# Tuning a minibinder against a fungal ribonuclease H

Our target is ribonuclease H from Pezizomycotina.

Target sequence: MPYKMVFRVDGGCRGNGRPGAIGAAAAVLDTSSGRGYRYMTKELPDYPTPTNQRAELTAIIMALEWALDRYQELNTSPHCFIDIYSDSRYAVDCMNIWTCTWYKNGWVNSRGFEVANRDLLEEAVDLELRVRDELGDLEFHWVPREDNALADKHCNEALDEKARYDSSSSDSDW

Starting binder: MLLEKLEKALEMVKKYKNEFYEEEVESIIKHVKEEDYEEAFDKMADFKGYLEQAADNIPESLFDLKQEIKDELLEKVEEQKN

The predicted pose of the binder on its target:
Amino acid sequence: MPYKMVFRVDGGCRGNGRPGAIGAAAAVLDTSSGRGYRYMTKELPDYPTPTNQRAELTAIIMALEWALDRYQELNTSPHCFIDIYSDSRYAVDCMNIWTCTWYKNGWVNSRGFEVANRDLLEEAVDLELRVRDELGDLEFHWVPREDNALADKHCNEALDEKARYDSSSSDSDW
Amino acid sequence: MLLEKLEKALEMVKKYKNEFYEEEVESIIKHVKEEDYEEAFDKMADFKGYLEQAADNIPESLFDLKQEIKDELLEKVEEQKN
Repeated sequence: MPYKMVFRVDGGCRGNGRPGAIGAAAAVLDTSSGRGYRYMTKELPDYPTPTNQRAELTAIIMALEWALDRYQELNTSPHCFIDIYSDSRYAVDCMNIWTCTWYKNGWVNSRGFEVANRDLLEEAVDLELRVRDELGDLEFHWVPREDNALADKHCNEALDEKARYDSSSSDSDW
Repeated sequence: MLLEKLEKALEMVKKYKNEFYEEEVESIIKHVKEEDYEEAFDKMADFKGYLEQAADNIPESLFDLKQEIKDELLEKVEEQKN
């Protein structure tokens, strides 16, 4: 019996690459019944400066790590089918198209510069290869934002929480 | 004129027959017309970053135009904060 994991992910940033930007990522995992879900969130570090694209890649990484963790918890070694849905054309195109070329050319983009977000992209590719090697089939899918509302909700909640902590901890902690 | 630059960018991306490129530029134009410069800047920064990494053979003039648009949007965002 195949084991299926369906993730929906979202990443977001306020200030998108500007000083003081904050970023967060969310991953939602559907239950087998389809009536519930589990989710995880993560705040992006302040450095490198958060962008929407870095947040979306972080969300992809979260889902891949979560798939590996769930597989390690199984008592069996079933063939898995993992689907990851993102509303980021950038993140999906990175995983499905561009990293294949970049991995071979030393991470240089079409303009002759080092690929942006190489640190996250190398991590994502390493995890992808592990998932394909150890778990089974993995697909990355694009969906419009209106079809990704649950991940978007949790991502925004994480951003709200980060904004509150940064505001309260900058001047009033000491 | 910011809208004139955006309309020029829209015409340039139509050559690629890529629905995503057109949708993104049209969305930015919509936000500019609504004077929602924060969202317009956010989307412009994302789209410029996407194009810089895309495999399509994007001419340097389009990258220059997009940088000009992004810079003007940032100025508008900063003006709105005051």

Every structure and outcome here comes from computation, not from experiment.

## 1. F20Q

We begin in binder helix 2 with F20Q, replacing a ring that rests against target R89. In terms of predicted binding, this makes the binder inferior to the running best, our starting design. Glutamine still touches R89, but an aromatic face probably suits arginine's flat, charged end better.

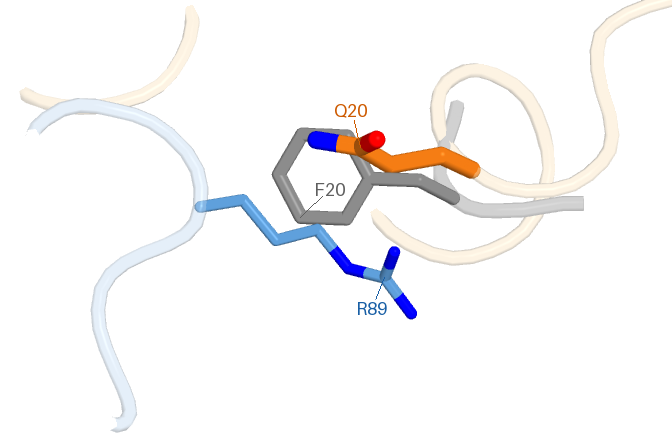
F20Q beside target R89, with the old side chain gray, the new one orange and target residues blue. Only one of the repeated predictions is pictured each time, with dashes for its possible hydrogen bonds; the text follows the consensus of the predictions, so the two can differ.

## 2. Y50E, A54Y and K81D

Next come Y50E, A54Y and K81D together. Binder Y50, in helix 3, contacts target R89, Y90 and W98 and hydrogen-bonds to D93. Binder A54, in a loop, touches target W98, while binder K81, in helix 4, sits near like-charged target R18. The binder bearing these substitutions is predicted to stick far worse than the running best. No reliable complex emerges. I suspect the lost tyrosine, but we cannot separate the changes.

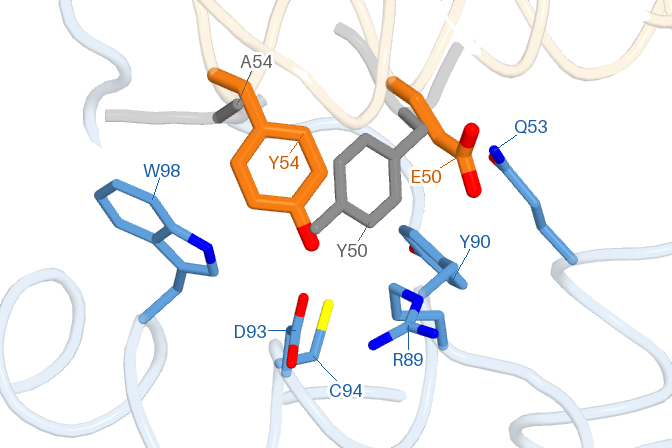
Y50E and A54Y near target R89, Y90, D93 and W98.

## 3. F41W

F41W enlarges a helix 3 ring that lies against target R18. Compared with the running best, it produces roughly equivalent predicted binding. Tryptophan keeps that contact and hydrogen-bonds to the backbone of target N16, apparently to little benefit. We keep F41.

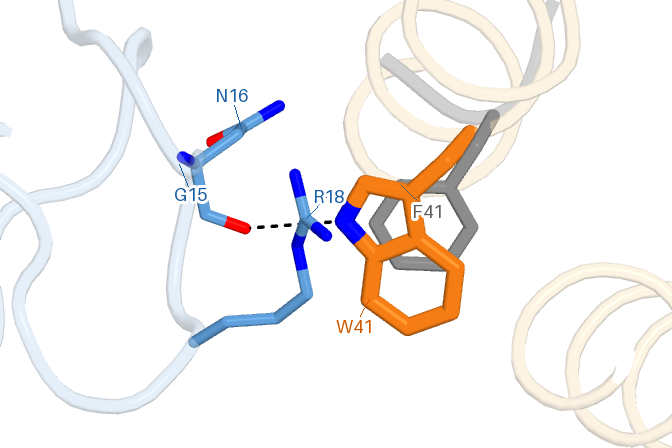
F41W beside target G15, N16 and R18.

## 4. Y50M

Now Y50M alone replaces the tyrosine facing target R89, Y90, D93 and W98. In modelled binding, this makes the binder far inferior to the running best. It finds no convincing placement, presumably because methionine offers neither a broad ring nor a hydroxyl for D93.

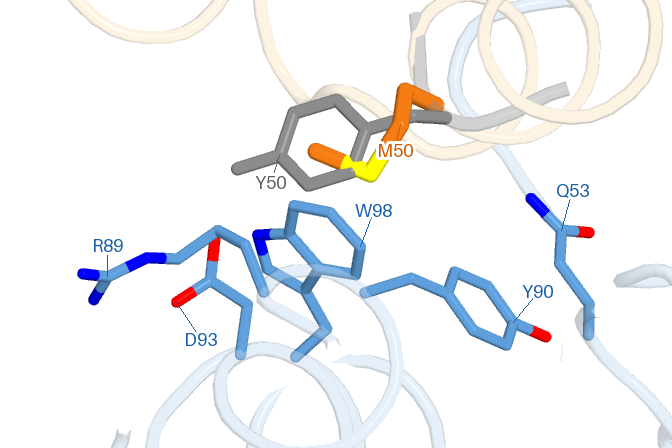
Y50M among target R89, Y90, D93 and W98.

## 5. A45F

A45F puts a ring on helix 3 where alanine only grazes target N16. The binder bearing it is expected to stick better than the running best. Phenylalanine spreads across target N16, G17 and T51, and covering those loop residues likely outweighs a lost backbone hydrogen bond between binder D42 and target N16. We carry A45F forward.

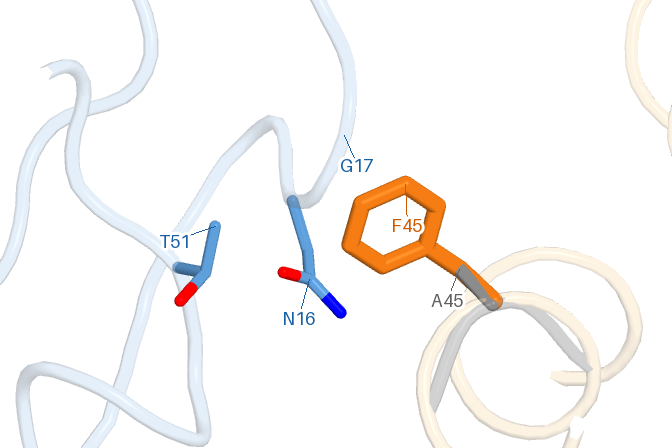
A45F beside target N16, G17 and T51.

## 6. G49A

One turn along, G49A adds a methyl where glycine hardly reaches target Q53. Compared with the running best, it produces about equivalent computed binding. Alanine hardly reaches it either. Binder D56 gains a hydrogen bond to target S110, perhaps offsetting contacts lost at target Q53, D93 and W98. The running best stands.

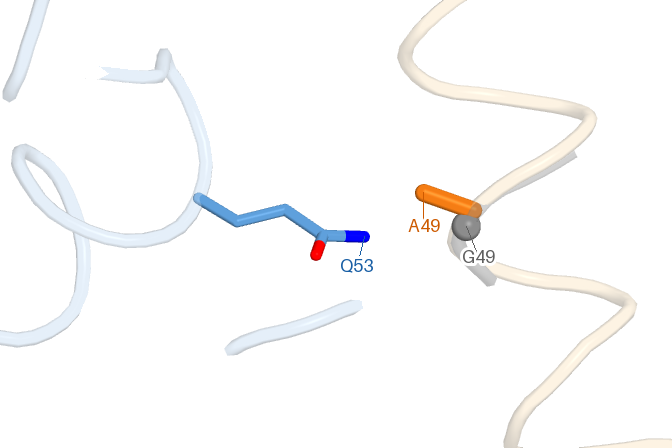
G49A beside target Q53.

## 7. F41Q

F41Q exchanges the ring against target R18 for an amide. For predicted binding, this leaves the binder far inferior to the running best. Glutamine only brushes R18, and binder E38 loses its salt bridge to that arginine. Since tryptophan is tolerated, position 41 seems to need a ring.

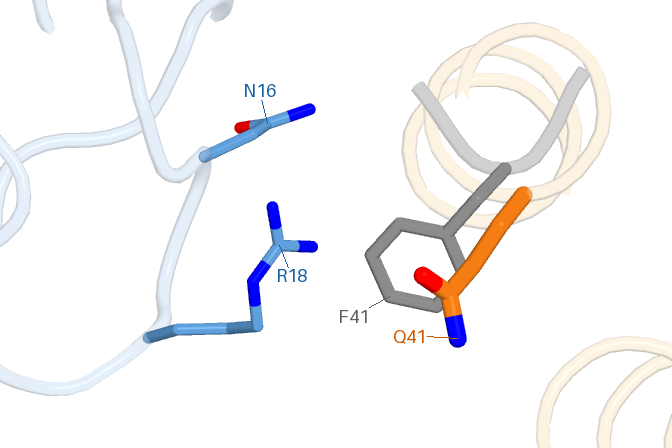
F41Q near target N16 and R18.

## 8. F41M, E52D and L74R

Consider F41M, E52D and L74R together. Binder F41 and L74, on helices 3 and 4, both touch target R18, and binder E52 forms a salt bridge with target R111. This binder is predicted to stick far worse than the running best. Its placement is uncertain. Removing a ring and adding positive charge beside R18 could both hurt, though neither is isolated.

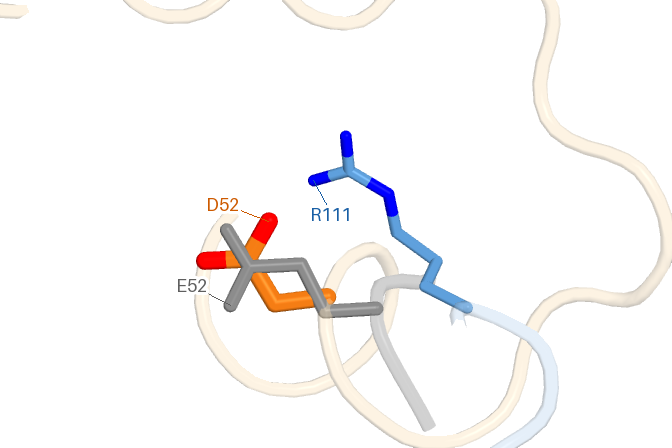
E52D beside target R111.

## 9. F45H

F45H alters the ring covering target N16, G17 and T51. Compared with the running best, it produces looser predicted binding. Histidine keeps N16 and G17 but loses T51, so a smaller, more polar ring probably covers this patch less well.

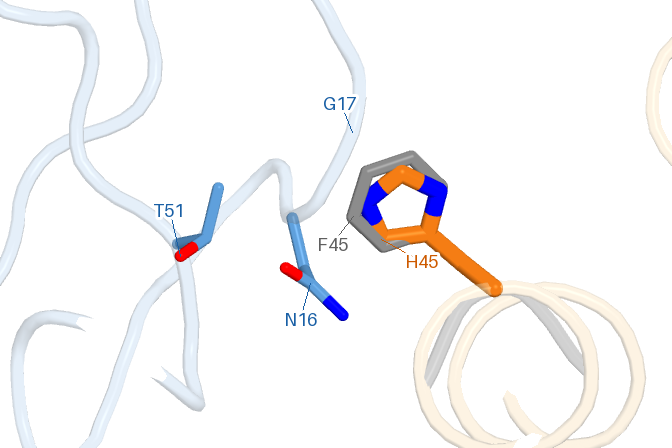
F45H near target N16, G17 and T51.

## 10. D42L

D42L replaces a helix 3 aspartate that hydrogen-bonds to target N16 and N52. In computed binding, it makes the binder far inferior to the running best. We get no dependable complex, plausibly because leucine's side chain cannot hydrogen-bond to those amides.

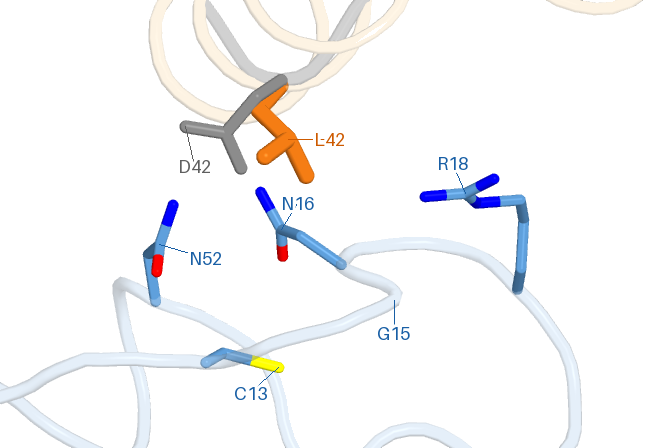
D42L, overlaid on the earlier pose, near target N16, R18 and N52.

## 11. F45L

F45L offers target N16, G17 and T51 a branched side chain instead of a ring. The binder bearing it is expected to stick far worse than the running best. Leucine reaches only N16, and hydrogen bonds gained elsewhere apparently cannot compensate. Being hydrophobic seems insufficient without phenylalanine's breadth.

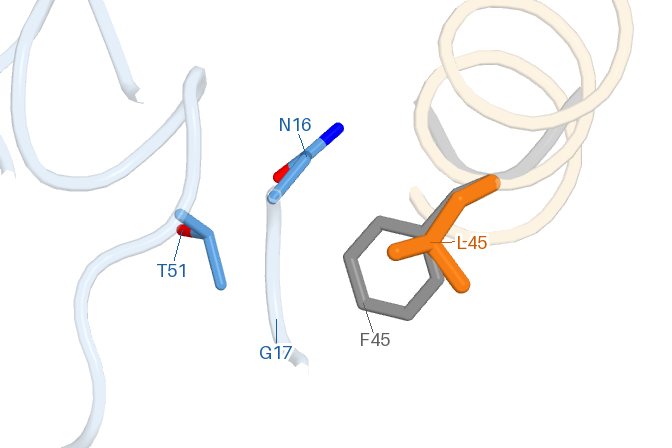
F45L beside target N16, G17 and T51.

## 12. D42Q, F45M and D46P

Here D42Q, F45M and D46P all change helix 3. Both aspartates hydrogen-bond to target N16 and N52, while the phenylalanine covers target N16, G17 and T51. Compared with the running best, the combination produces far looser modelled binding. No credible arrangement appears. Proline may distort the helix, but any of these substitutions could contribute.

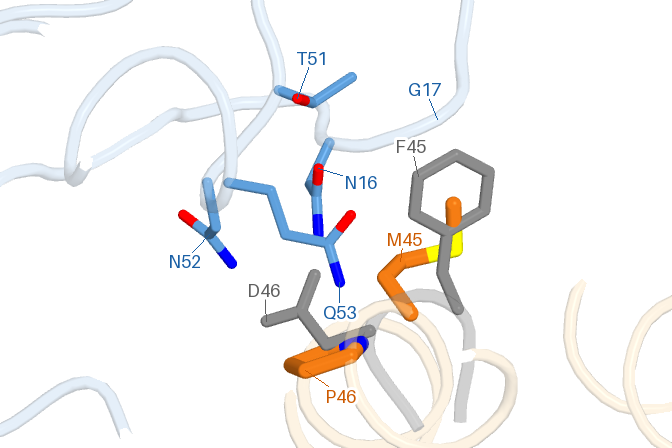
F45M and D46P, overlaid on the earlier pose, near target N16, G17, T51 and N52.

## 13. A54K

A54K lengthens a loop residue that has a backbone hydrogen bond with target S110. In predicted binding, it makes the binder inferior to the running best. Yet lysine keeps that bond and adds contact with target W98, so the contacts don't explain this result.

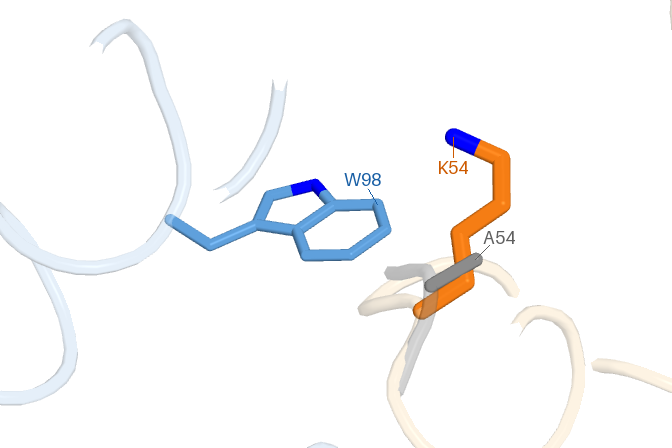
A54K beside target W98.

## 14. G49A, A55Q and K81E

Now take G49A, A55Q and K81E. Binder G49 skims target Q53, binder A55 in the loop has no stable contact, and binder K81 sits near positive target R18. The binder bearing these is predicted to stick better than the running best.

The new alanine meets target Q53, and the glutamine lies against target W98. The glutamate forms a salt bridge with R18, while binder E38 loses its own. Added packing and reversed charge may both help, though G49A alone made little difference. We carry all three forward.

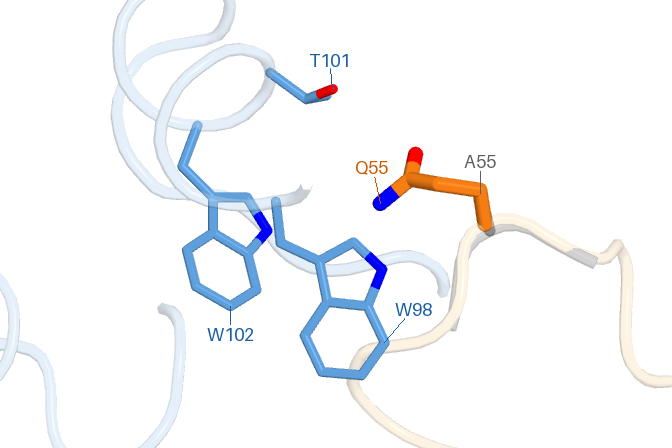
A55Q near target W98, T101 and W102.

## 15. F63I

F63I removes a helix 4 ring that leans on target R111. Compared with the running best, it produces roughly equivalent predicted binding. Isoleucine also touches R111, suggesting that this contact needs no ring. We keep F63.

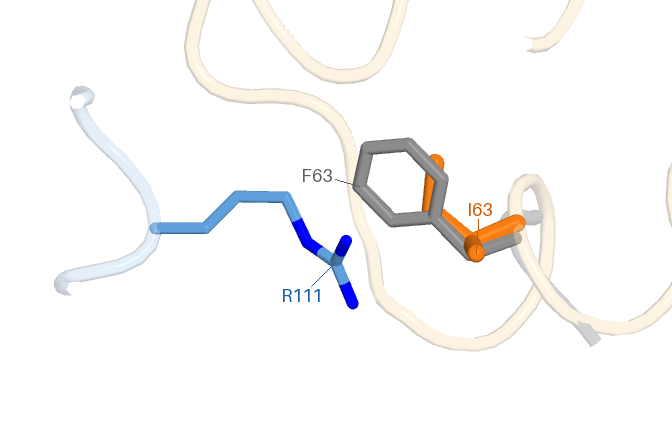
F63I beside target R111.

## 16. Y50Q

Y50Q returns us to the tyrosine contacting target R89, Y90, D93 and W98. In modelled binding, it makes the binder far inferior to the running best. Glutamine retains Y90 and W98 but loses R89 and D93, hydrogen bond included. Tyrosine's combination of ring and hydroxyl appears hard to replace.

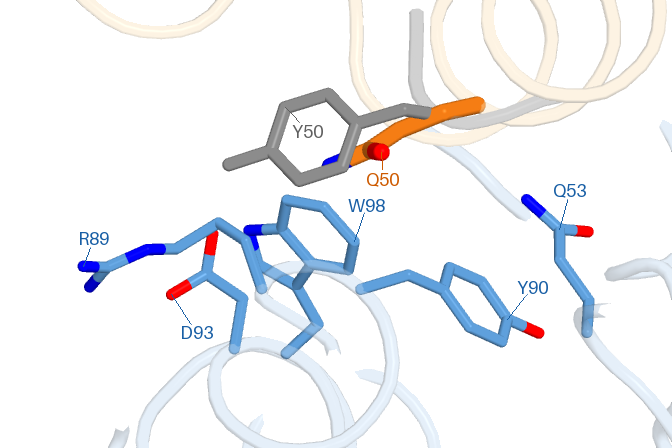
Y50Q among target R89, Y90, D93 and W98.

## 17. Q53G

At the end of binder helix 3, Q53G removes a side chain that touches target W98 and W102 and hydrogen-bonds to the backbone of target A116. This binder is expected to stick better than the running best. Glycine scarcely reaches the tryptophans, and binder A54 loses its bond to target S110, so the contacts don't explain the gain. Perhaps glutamine fits awkwardly here. We carry Q53G forward.

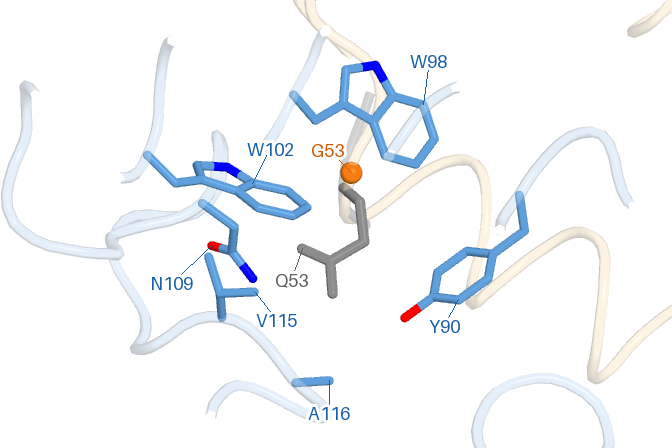
Q53G near target W98, W102 and A116.

## 18. E52D, Q55D and F63I

This design combines E52D, Q55D and F63I. Binder E52 and F63 engage target R111 by salt bridge and packing, while binder Q55 touches target W98 and hydrogen-bonds to target T101. Compared with the running best, the substitutions produce about equivalent computed binding. Binder D52 and I63 let go of the target, while binder D55 hydrogen-bonds to target S110, possibly balancing the losses. We keep none of them.

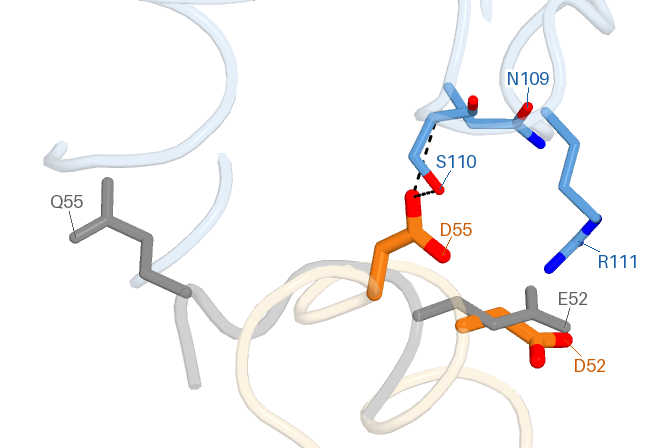
Q55D and E52D near target N109, S110 and R111, with the old binder overlaid on the new pose.

## What this target wants

The best design overall is design 17, carrying A45F, G49A, Q53G, A55Q and K81E. It is predicted to bind far better than the start, with a confidently modelled interface.

Final binder: MLLEKLEKALEMVKKYKNEFYEEEVESIIKHVKEEDYEEAFDKMFDFKAYLEGAQDNIPESLFDLKQEIKDELLEKVEEQEN

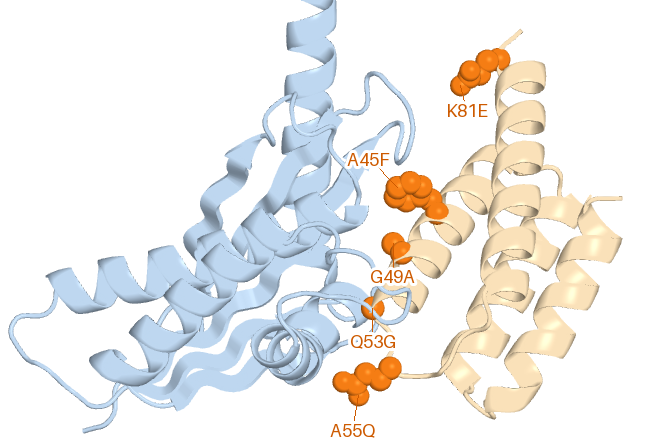
The final complex, with the target pale blue, the binder pale orange and side chains changed from the start as orange spheres.

So what should we take away? The predictions favor an interface carried by aromatic and acidic residues on binder helix 3. Position 41 wants phenylalanine or tryptophan against target R18. Position 45 wants phenylalanine across target N16, G17 and T51, and position 50 wants tyrosine among target R89, Y90, D93 and W98. Binder D42 and D46 supply hydrogen bonds to target N16 and N52, although D46 is never changed alone.

Around that core, the predictions favor glycine at binder position 53 and, as a group, binder A49, Q55 and E81, the last complementing the charge of target R18. Contacts with target R111 seem more negotiable.

They argue against glutamine at binder position 20, leucine at 42, histidine at 45 and lysine at 54. Above all, they favor keeping the rings at 41, 45 and 50, since every design that trades one for a nonaromatic side chain is predicted to bind far worse.